Nanobody edits against a DUF1687 domain protein from Eurotiales

Target sequence: MVFRFPKSLDPITLFHSPALASSKRAHTILRQAAAVASETATEDQASDHLEHAKRQRGEFQLEVTTAPPTPDQLRNILDYVGGGVKPSDLVQGAKDAKDALELFKKDEGKFVRPVTVDWTHGKAVVGDNESEILKMVHQLDVD

Starting nanobody, numbered sequentially along the chain: DVQLQASGGGSVQAGGSLRLSCVASQNTLGDLALGWYRQVPGSQRERVALILGSRIEYAGSVEGRFTISRDNAKNSIYLQMNNLKPEDSAVYYCRALLDRSYWGQGTQVTVSS

In silico complex, binder last:
Amino acid sequence: MVFRFPKSLDPITLFHSPALASSKRAHTILRQAAAVASETATEDQASDHLEHAKRQRGEFQLEVTTAPPTPDQLRNILDYVGGGVKPSDLVQGAKDAKDALELFKKDEGKFVRPVTVDWTHGKAVVGDNESEILKMVHQLDVD
Amino acid sequence: DVQLQASGGGSVQAGGSLRLSCVASQNTLGDLALGWYRQVPGSQRERVALILGSRIEYAGSVEGRFTISRDNAKNSIYLQMNNLKPEDSAVYYCRALLDRSYWGQGTQVTVSS
């Protein structure tokens, strides 16, 4: 038997609030996706190719935190979200990204949860949209 | 703990159909990732179908021929297998994933050419 060195998995962070039903739903979705992705199921499900199937593509390291993001992390999250997400969707009352950072530094409680972040590929999902979360975690291992 | 009971296996000719059923001991299927797996002796267990939330996935070798479904009222999941081929012969297992994996007992499917 040949032992392999552990590989570094892409980190996915869930900024979680245990008190929010939406955040609990996002947490459940991500735990299930992480468990399925770590499974040694047949390569046939990836349907053929090198870019995706030859190793367990879709594996990721789930980090769940109730801590607020750092200001630098929030800046990155604001950059990662697409045009369909307003700064106020991420930081309550924010008019734009600069205002979001200023408000957040003044009151970290204005940060909206849940937020799921893929730091490696620069993607973020605000809220508990199952389709958006699953789309994110299925595209993690693009070399 | 969740107990799973798989049934519906049997022998069929190539081109035939079978429907596998898996009944859970508790009414908890709505929150679980659910799947069907198969194993030929001497090989690793292979996932053939998965339900994850609202998403359904199939192995490429069975796509278009097999259909996974669930009936939460009956606490059951199903695998409809159409156009069966000899290479589909295996022991089939259902699986539920909660905080850990729960596996059903296997049910044998044998497809004759």
């Amino acid at each position: 038997m040949v032992f392999r060195f552990p590989k570094s998995l892409d980190p996915i962070t869930l900024f979680h609030s245990p008190a929010l039903a939406s955040s609990k739903r996002a947490h459940t979705i991500l735990r299930q996706a992480a468990a399925v992705a770590s499974e040694t199921a047949t390569e046939d499900q990836a349907s053929d190719h090198l870019e995706h199937a030859k190793r367990q593509r879709g594996e990721f390291q789930l980090e769940v935190t109730t801590a607020p993001p750092t200001p630098d992390q929030l800046r990155n999250i604001l950059d990662y979200v697409g045009g369909g997400v307003k700064p106020s969707d991420l930081v309550q009352g924010a008019k734009d990204a600069k205002d979001a950072l200023e408000l957040f530094k003044k009151d970290e409680g204005k940060f909206v949860r849940p937020v799921t972040v893929d730091w490696t590929h620069g993607k973020a999902v605000v809220g508990d949209n199952e389709s958006e979360i699953l789309k994110m975690v299925h595209q993690l291992d693009v070399d | 703990d969740v107990q799973l009971q798989a049934s519906g296996g049997g022998s069929v000719q190539a081109g035939g159909s079978l429907r596998l059923s898996c009944v859970a001991s508790q009414n908890t299927l709505g929150d679980l990732a659910l799947g069907w797996y198969r194993q030929v002796p001497g090989s690793q267990r292979e996932r053939v179908a998965l339900i994850l939330g609202s998403r359904i996935e199939y192995a490429g070798s069975v796509e278009g021929r097999f259909t996974i479904s669930r009936d939460n009222a009956k606490n059951s999941i199903y695998l409809q297998m159409n156009n069966l081929k000899p290479e589909d012969s295996a022991v089939y297992y259902c699986r539920a994933l909660l905080d850990r994996s729960y596996w059903g007992q296997g049910t044998q499917v044998t497809v004759s050419s």

Every structure and binding effect described here was predicted by computation, and none was measured.

Step 1 changed the binder's Leu52 to Val in CDR2, where the leucine packed against target Gln32, Ala33 and Leu134. Compared with the template (the best design so far, here the starting nanobody), this was a probable impairment of predicted binding. The variant had no reliable pose, perhaps because the shorter valine could not span that helical surface.

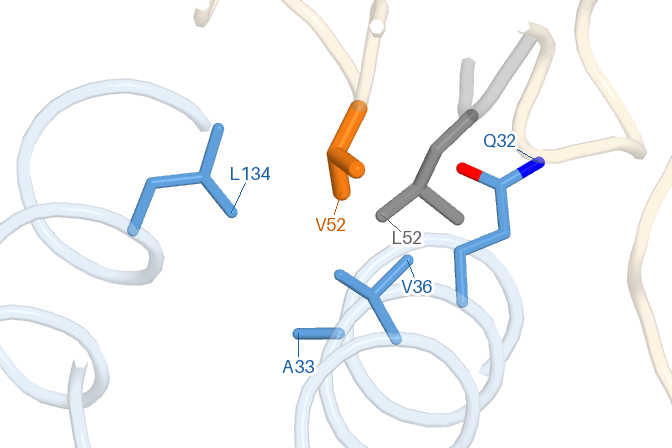
Binder Leu52 to Val near target Gln32, Ala33, Val36 and Leu134, with the old side chain gray, the new one orange and target residues blue. These views use one predicted model apiece and draw its polar contacts as dashes; the text goes by what most predictions agree on, which may be fewer bonds.

Step 2 paired Ser54 to Glu in CDR2 with Leu97 to Asn in CDR3. The serine hydrogen-bonded to target Glu130 through backbone and side chain, and the leucine lay against target Ala35. The variant was predicted to be a poorer binder than the template. Its placement was uncertain. Glutamate might repel Glu130, and asparagine would make a greasy contact polar, so either could be responsible.

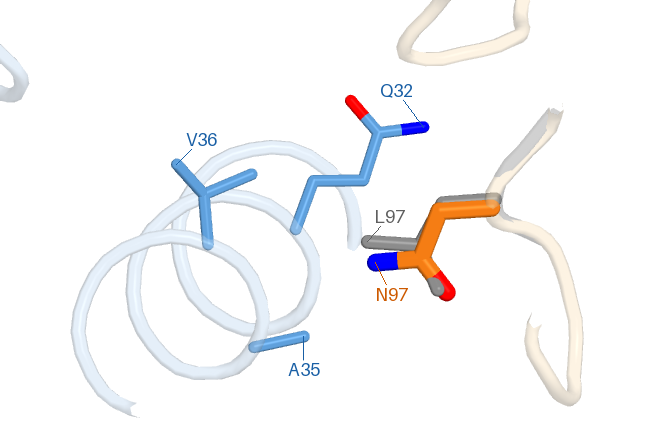
Leu97 to Asn, overlaid on the template pose, with target Gln32, Ala35 and Val36.

Step 3 made two CDR2 edits, Arg55 to Tyr and Ala59 to Tyr. The arginine rested on target Leu134 and His138 and hydrogen-bonded to the histidine, while the alanine had no lasting contact. Binding was computed for the pair, which hurt it. No dependable complex emerged, and the effects of the two tyrosines could not be separated.

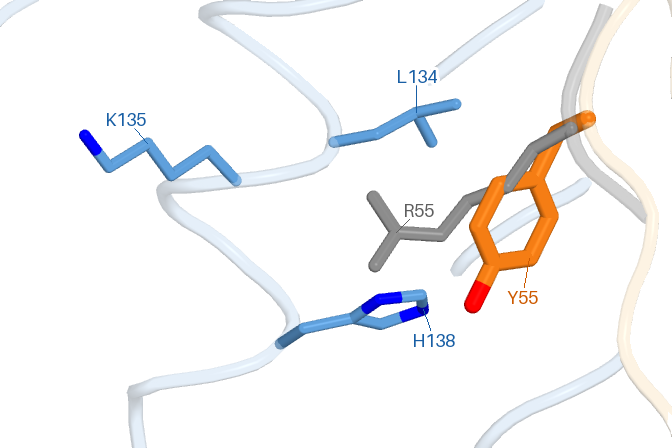
Arg55 to Tyr, overlaid on the template pose, with target Leu134, Lys135 and His138.

Step 4 tried Leu52 to Trp, replacing the leucine that sat on target Gln32, Ala33 and Leu134. Modeling suggested looser binding than the template's. The nanobody found no convincing position, possibly because the fused rings were too broad for this spot.

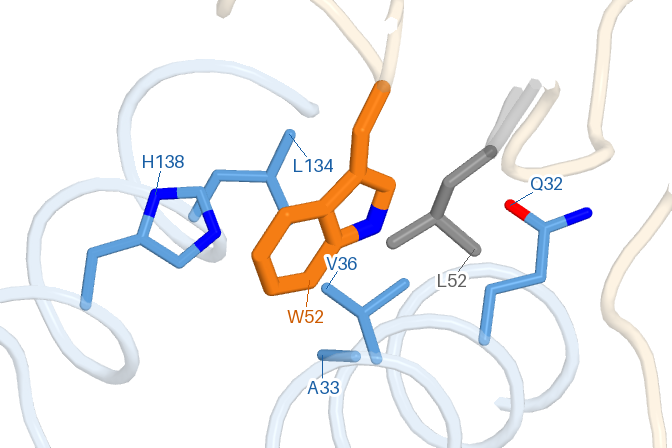
Leu52 to Trp with target Gln32, Ala33, Val36, Leu134 and His138.

Step 5 changed Leu50 to Phe in CDR2, where the leucine touched target Val36. The prediction was a probable impairment. The pose became unreliable, and a rigid ring may have crowded a contact that suited a smaller aliphatic side chain.

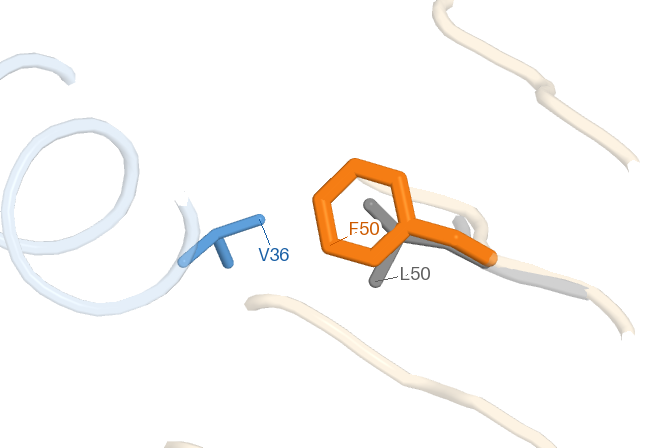
Leu50 to Phe, overlaid on the template pose, with target Val36.

Step 6 combined Tyr58 to Gln in CDR2 with Arg95 to Phe in CDR3. The tyrosine made no consistent contact, whereas the arginine lay along target Glu39 and formed a salt bridge with it. The computed result was likely a poorer binder, with no settled pose. Losing the charge pair is a plausible cause, although the edit at 58 may have contributed.

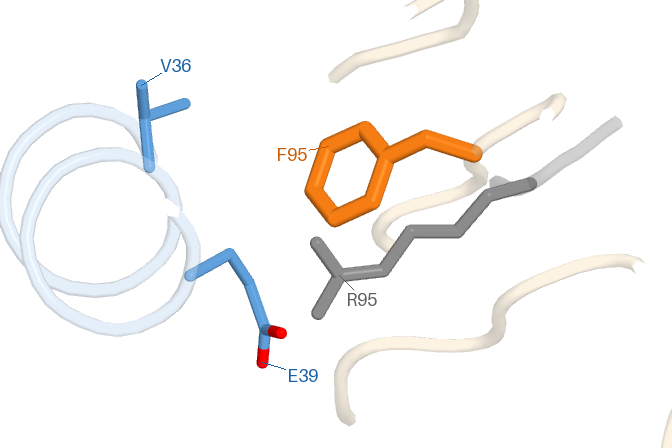
Arg95 to Phe with target Val36 and Glu39.

Step 7 introduced Asp31 to Trp in CDR1 and Leu97 to Phe. The aspartate's backbone hydrogen-bonded to target Gln32, and the leucine met target Ala35. Together the edits hurt modeled binding. The complex was poorly defined, perhaps because one or both rings kept the loops from lying close to the helix.

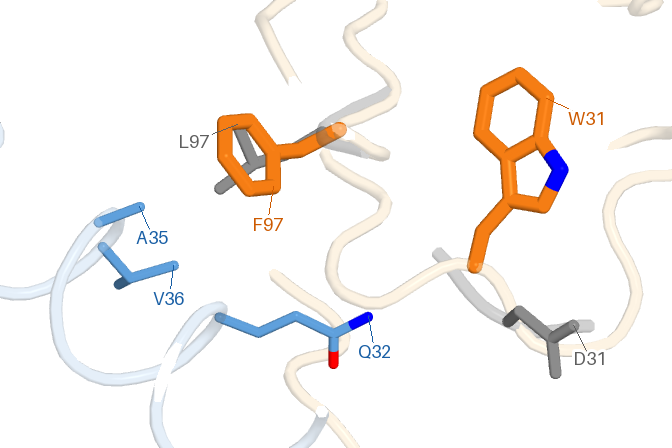
Asp31 to Trp and Leu97 to Phe, overlaid on the template pose, with target Gln32, Ala35 and Val36.

Step 8 changed Ala59 to Asn, at a CDR2 position without steady target contact. The modeled complex suggested essentially unchanged binding, and the template was kept. The pose moved, but asparagine found no regular partner either, which probably explains the indifference.

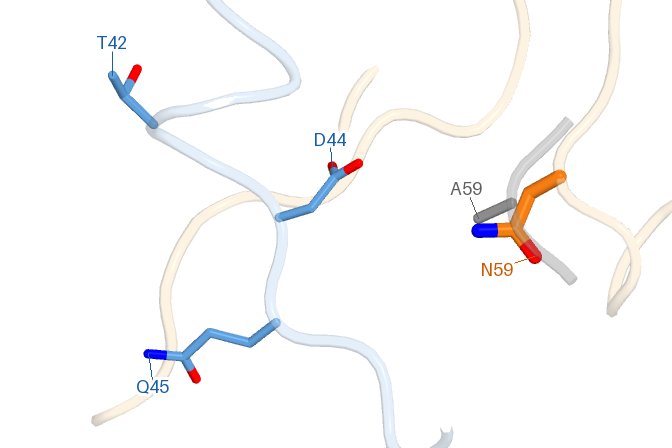
Ala59 to Asn with target Thr42, Asp44 and Gln45.

Step 9 changed Gly53 to Asp in CDR2, where the glycine only grazed target Glu130. The edit was a probable impairment in the prediction. No trustworthy pose remained. Aspartate may have been repelled by Glu130, or the turn may have needed glycine's flexibility.

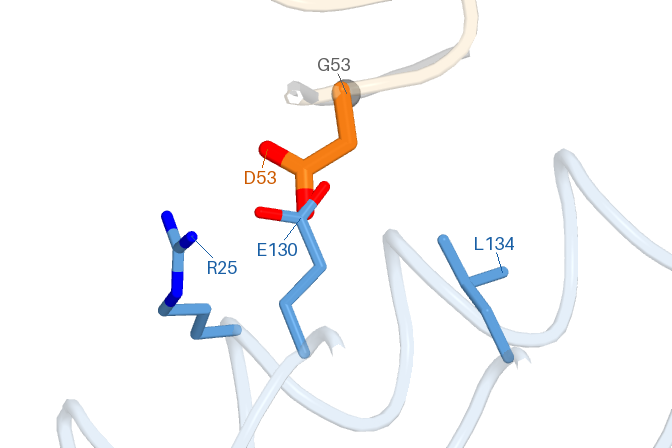
Gly53 to Asp, overlaid on the template pose, with target Arg25, Glu130 and Leu134.

Step 10 joined Leu52 to Tyr with Leu97 to Ile. The first leucine contacted target Gln32, Ala33 and Leu134, and the second target Ala35. The variant was predicted to be a better binder and became the template, carrying both edits forward. In a shifted pose, Tyr52 packed on target Ala33 and Val36 and hydrogen-bonded to His138, while Ile97 covered Ala35, Val36 and Glu39. The binder's framework Tyr37 and Arg47 moved their polar bonds from target Glu39 to Glu43, and its Leu50 left Val36. Tyrosine may offer what valine and tryptophan could not, a slim ring with a hydroxyl that reaches the histidine. Isoleucine's broader contact could matter as well, and neither edit was tested alone.

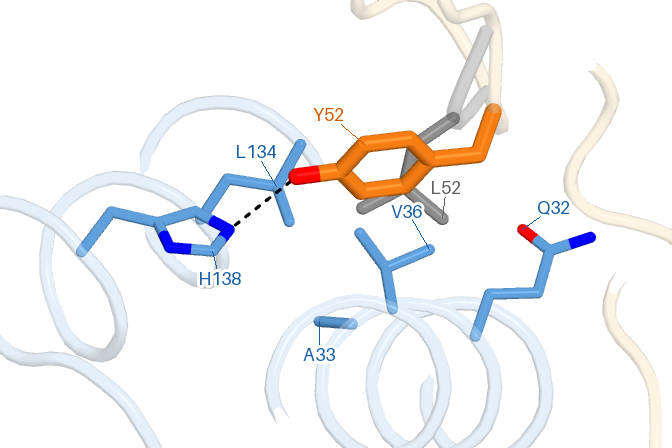
Leu52 to Tyr with target Gln32, Ala33, Val36, Leu134 and His138.

Step 11 changed Ile56 to Thr, at a CDR2 position with no persistent target contact. The edit badly hurt computed binding and left the pose undetermined. Target contacts did not explain this, though the isoleucine may support the loop from within the nanobody.

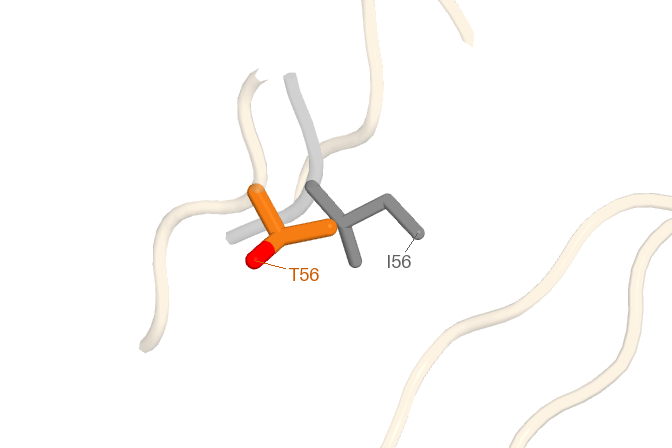
Ile56 to Thr, with no target residue close enough to be drawn.

Step 12 made Ser54 to Pro and Ile97 to Ala. The serine was hydrogen-bonded to target Glu130, and the isoleucine lay over target Ala35, Val36 and Glu39. Modeling suggested much looser binding, without a credible pose. Proline has neither a backbone NH nor a hydroxyl to offer Glu130, and alanine gives up most of the packing surface, so either loss could account for it.

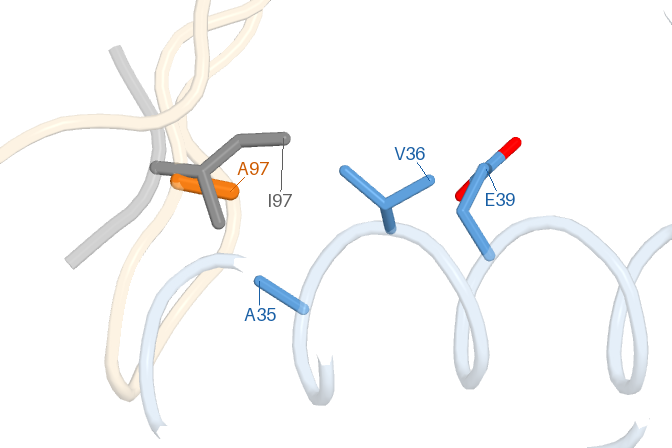
Ile97 to Ala with target Ala35, Val36 and Glu39.

Step 13 put Asp31 to Trp together with Leu32 to Val in CDR1. The aspartate's backbone bonded to target Gln32, which the leucine just brushed. The prediction was a probable impairment, and a large one. The nanobody could not be placed with confidence. Either edit might have reshaped the loop and displaced the backbone bond.

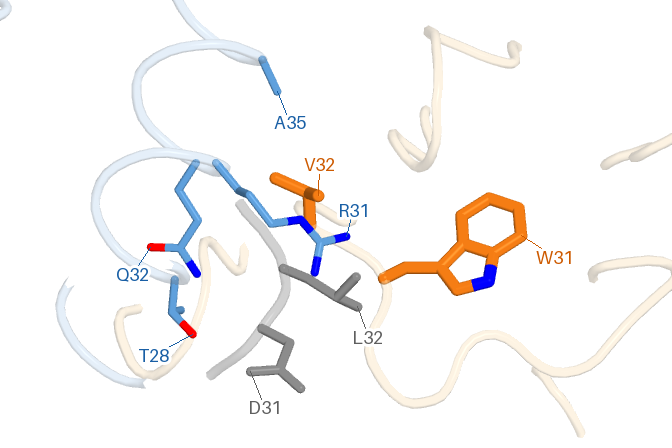
Asp31 to Trp and Leu32 to Val with target Thr28, Arg31, Gln32 and Ala35.

Step 14 combined Leu32 to Asn with Ser101 to Lys in CDR3. The leucine skimmed target Gln32, and the serine hydrogen-bonded to target Glu39 through backbone and side chain. This was likely a poorer binder than the template in the model. Asn32 remained marginal, and Lys101 made no steady contact despite its complementary charge. The pose shifted, bringing binder Tyr37 and Arg47 back to target Glu39, while binder Arg95 lost a hydrogen bond to that residue's backbone. The short serine may have fitted where lysine could not, but the edit at 32 could share the blame.

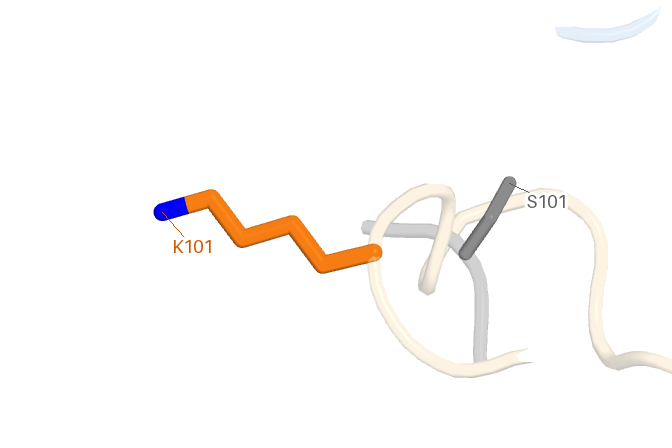
Ser101 to Lys, with the old binder overlaid on the new pose and no target residue close enough to be drawn.

Step 15 paired Leu32 to Phe with Arg55 to Tyr. The leucine had only a glancing contact with target Gln32, and the arginine by now packed only on target His138. The pair greatly helped predicted binding, and both edits entered the template. Tyr55 lay on Leu134 as well as His138, while Phe32 still hardly reached Gln32. As the pose adjusted, binder Leu50 regained target Val36, Tyr52 added packing on Gln32, and Arg47 hydrogen-bonded to Thr40. Binder Tyr37 and Arg47 let go of target Glu43. An aromatic face plausibly suits the leucine and histidine patch, and Phe32 may brace CDR1. However, Tyr55 had also been in the weaker variant of step 3, so any benefit from it seemed to depend on the accompanying edits.

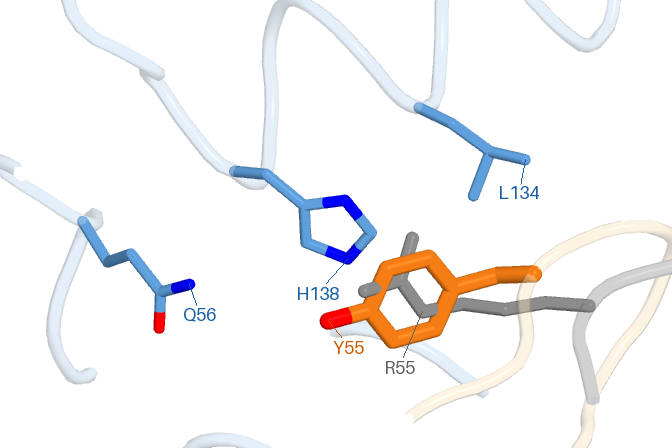
Arg55 to Tyr with target Gln56, Leu134 and His138.

Step 16 made Asp31 to Tyr and Ala33 to Arg in CDR1. The aspartate kept its backbone bond to target Gln32, and the alanine lightly touched target Gln32 and Val36. Modeling suggested far looser binding than the template's, and no pose was well supported. Arginine may have been too large for the space near Val36. An aromatic residue at 31 had again accompanied a loss, though never as a lone edit.

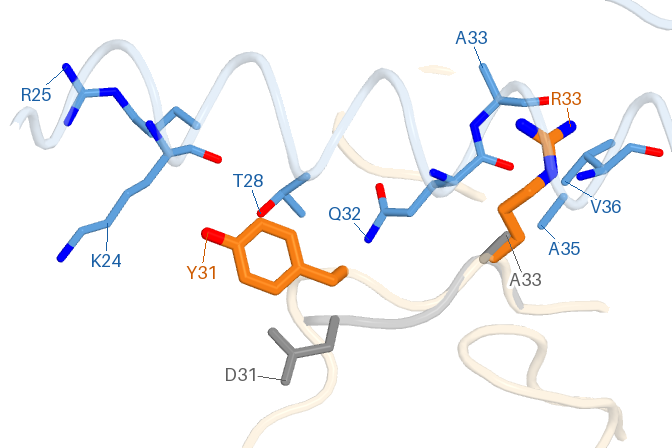
Asp31 to Tyr and Ala33 to Arg, overlaid on the template pose, with target residues including Thr28, Gln32, Ala33 and Val36.

Step 17 changed Asp99 to Glu in CDR3, where the aspartate formed a salt bridge with target Arg31. The prediction was a probable improvement, and the edit was kept. Glu99 made the same salt bridge, so its extra methylene may simply let the charges meet with less strain.

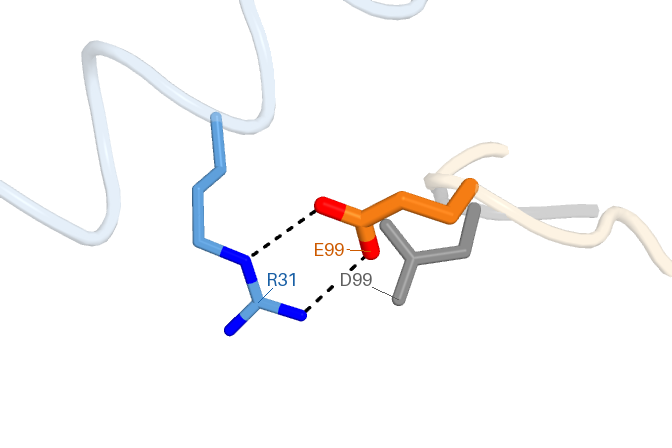
Asp99 to Glu with target Arg31.

That variant was the best overall, carrying Leu32 to Phe, Leu52 to Tyr, Arg55 to Tyr, Leu97 to Ile and Asp99 to Glu. It was predicted to bind far better than the starting nanobody, with a confidently modeled interface.

Final sequence: DVQLQASGGGSVQAGGSLRLSCVASQNTLGDFALGWYRQVPGSQRERVALIYGSYIEYAGSVEGRFTISRDNAKNSIYLQMNNLKPEDSAVYYCRAILERSYWGQGTQVTVSS

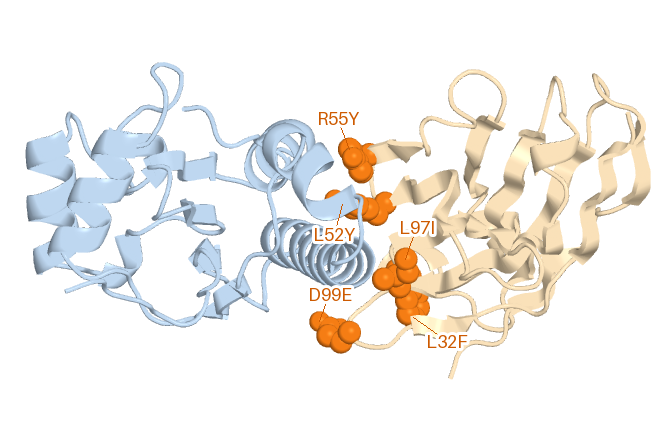
The final complex, with the target pale blue, the binder pale orange and side chains that differ from the start as orange spheres.

Overall, the predictions favored a binder that covered the target's helical surface from Ile29 to Thr40, along with neighboring Glu130, Leu134 and His138. At the center, they favored tyrosine at binder position 52, packing on target Ile29, Gln32, Ala33, Val36 and Leu134 and bonding to His138. A second tyrosine at 55 lay over Leu134 and His138 and was favored together with Phe32. Medium aliphatic side chains suited the remaining packing, with binder Leu50 on target Val36, Ile97 on Ala35 and Glu39, and Leu98 on Arg31 and Gln32.

Around this core, the favored design matched charges, with binder Arg95 against target Glu39 and glutamate at 99 against target Arg31. Binder Arg47 hydrogen-bonded to target Thr40, the backbones of Gly30 and Asp31 to Gln32, and the backbone of Ser54 to Glu130.

The predictions argued against valine or tryptophan at binder position 52, phenylalanine at 50, aspartate at 53 and threonine at 56. From paired edits, and so less certainly, they also disfavored aromatics at 31, valine or asparagine at 32, arginine at 33, glutamate or proline at 54, loss of the charge at 95, small, polar or aromatic residues at 97, and lysine at 101.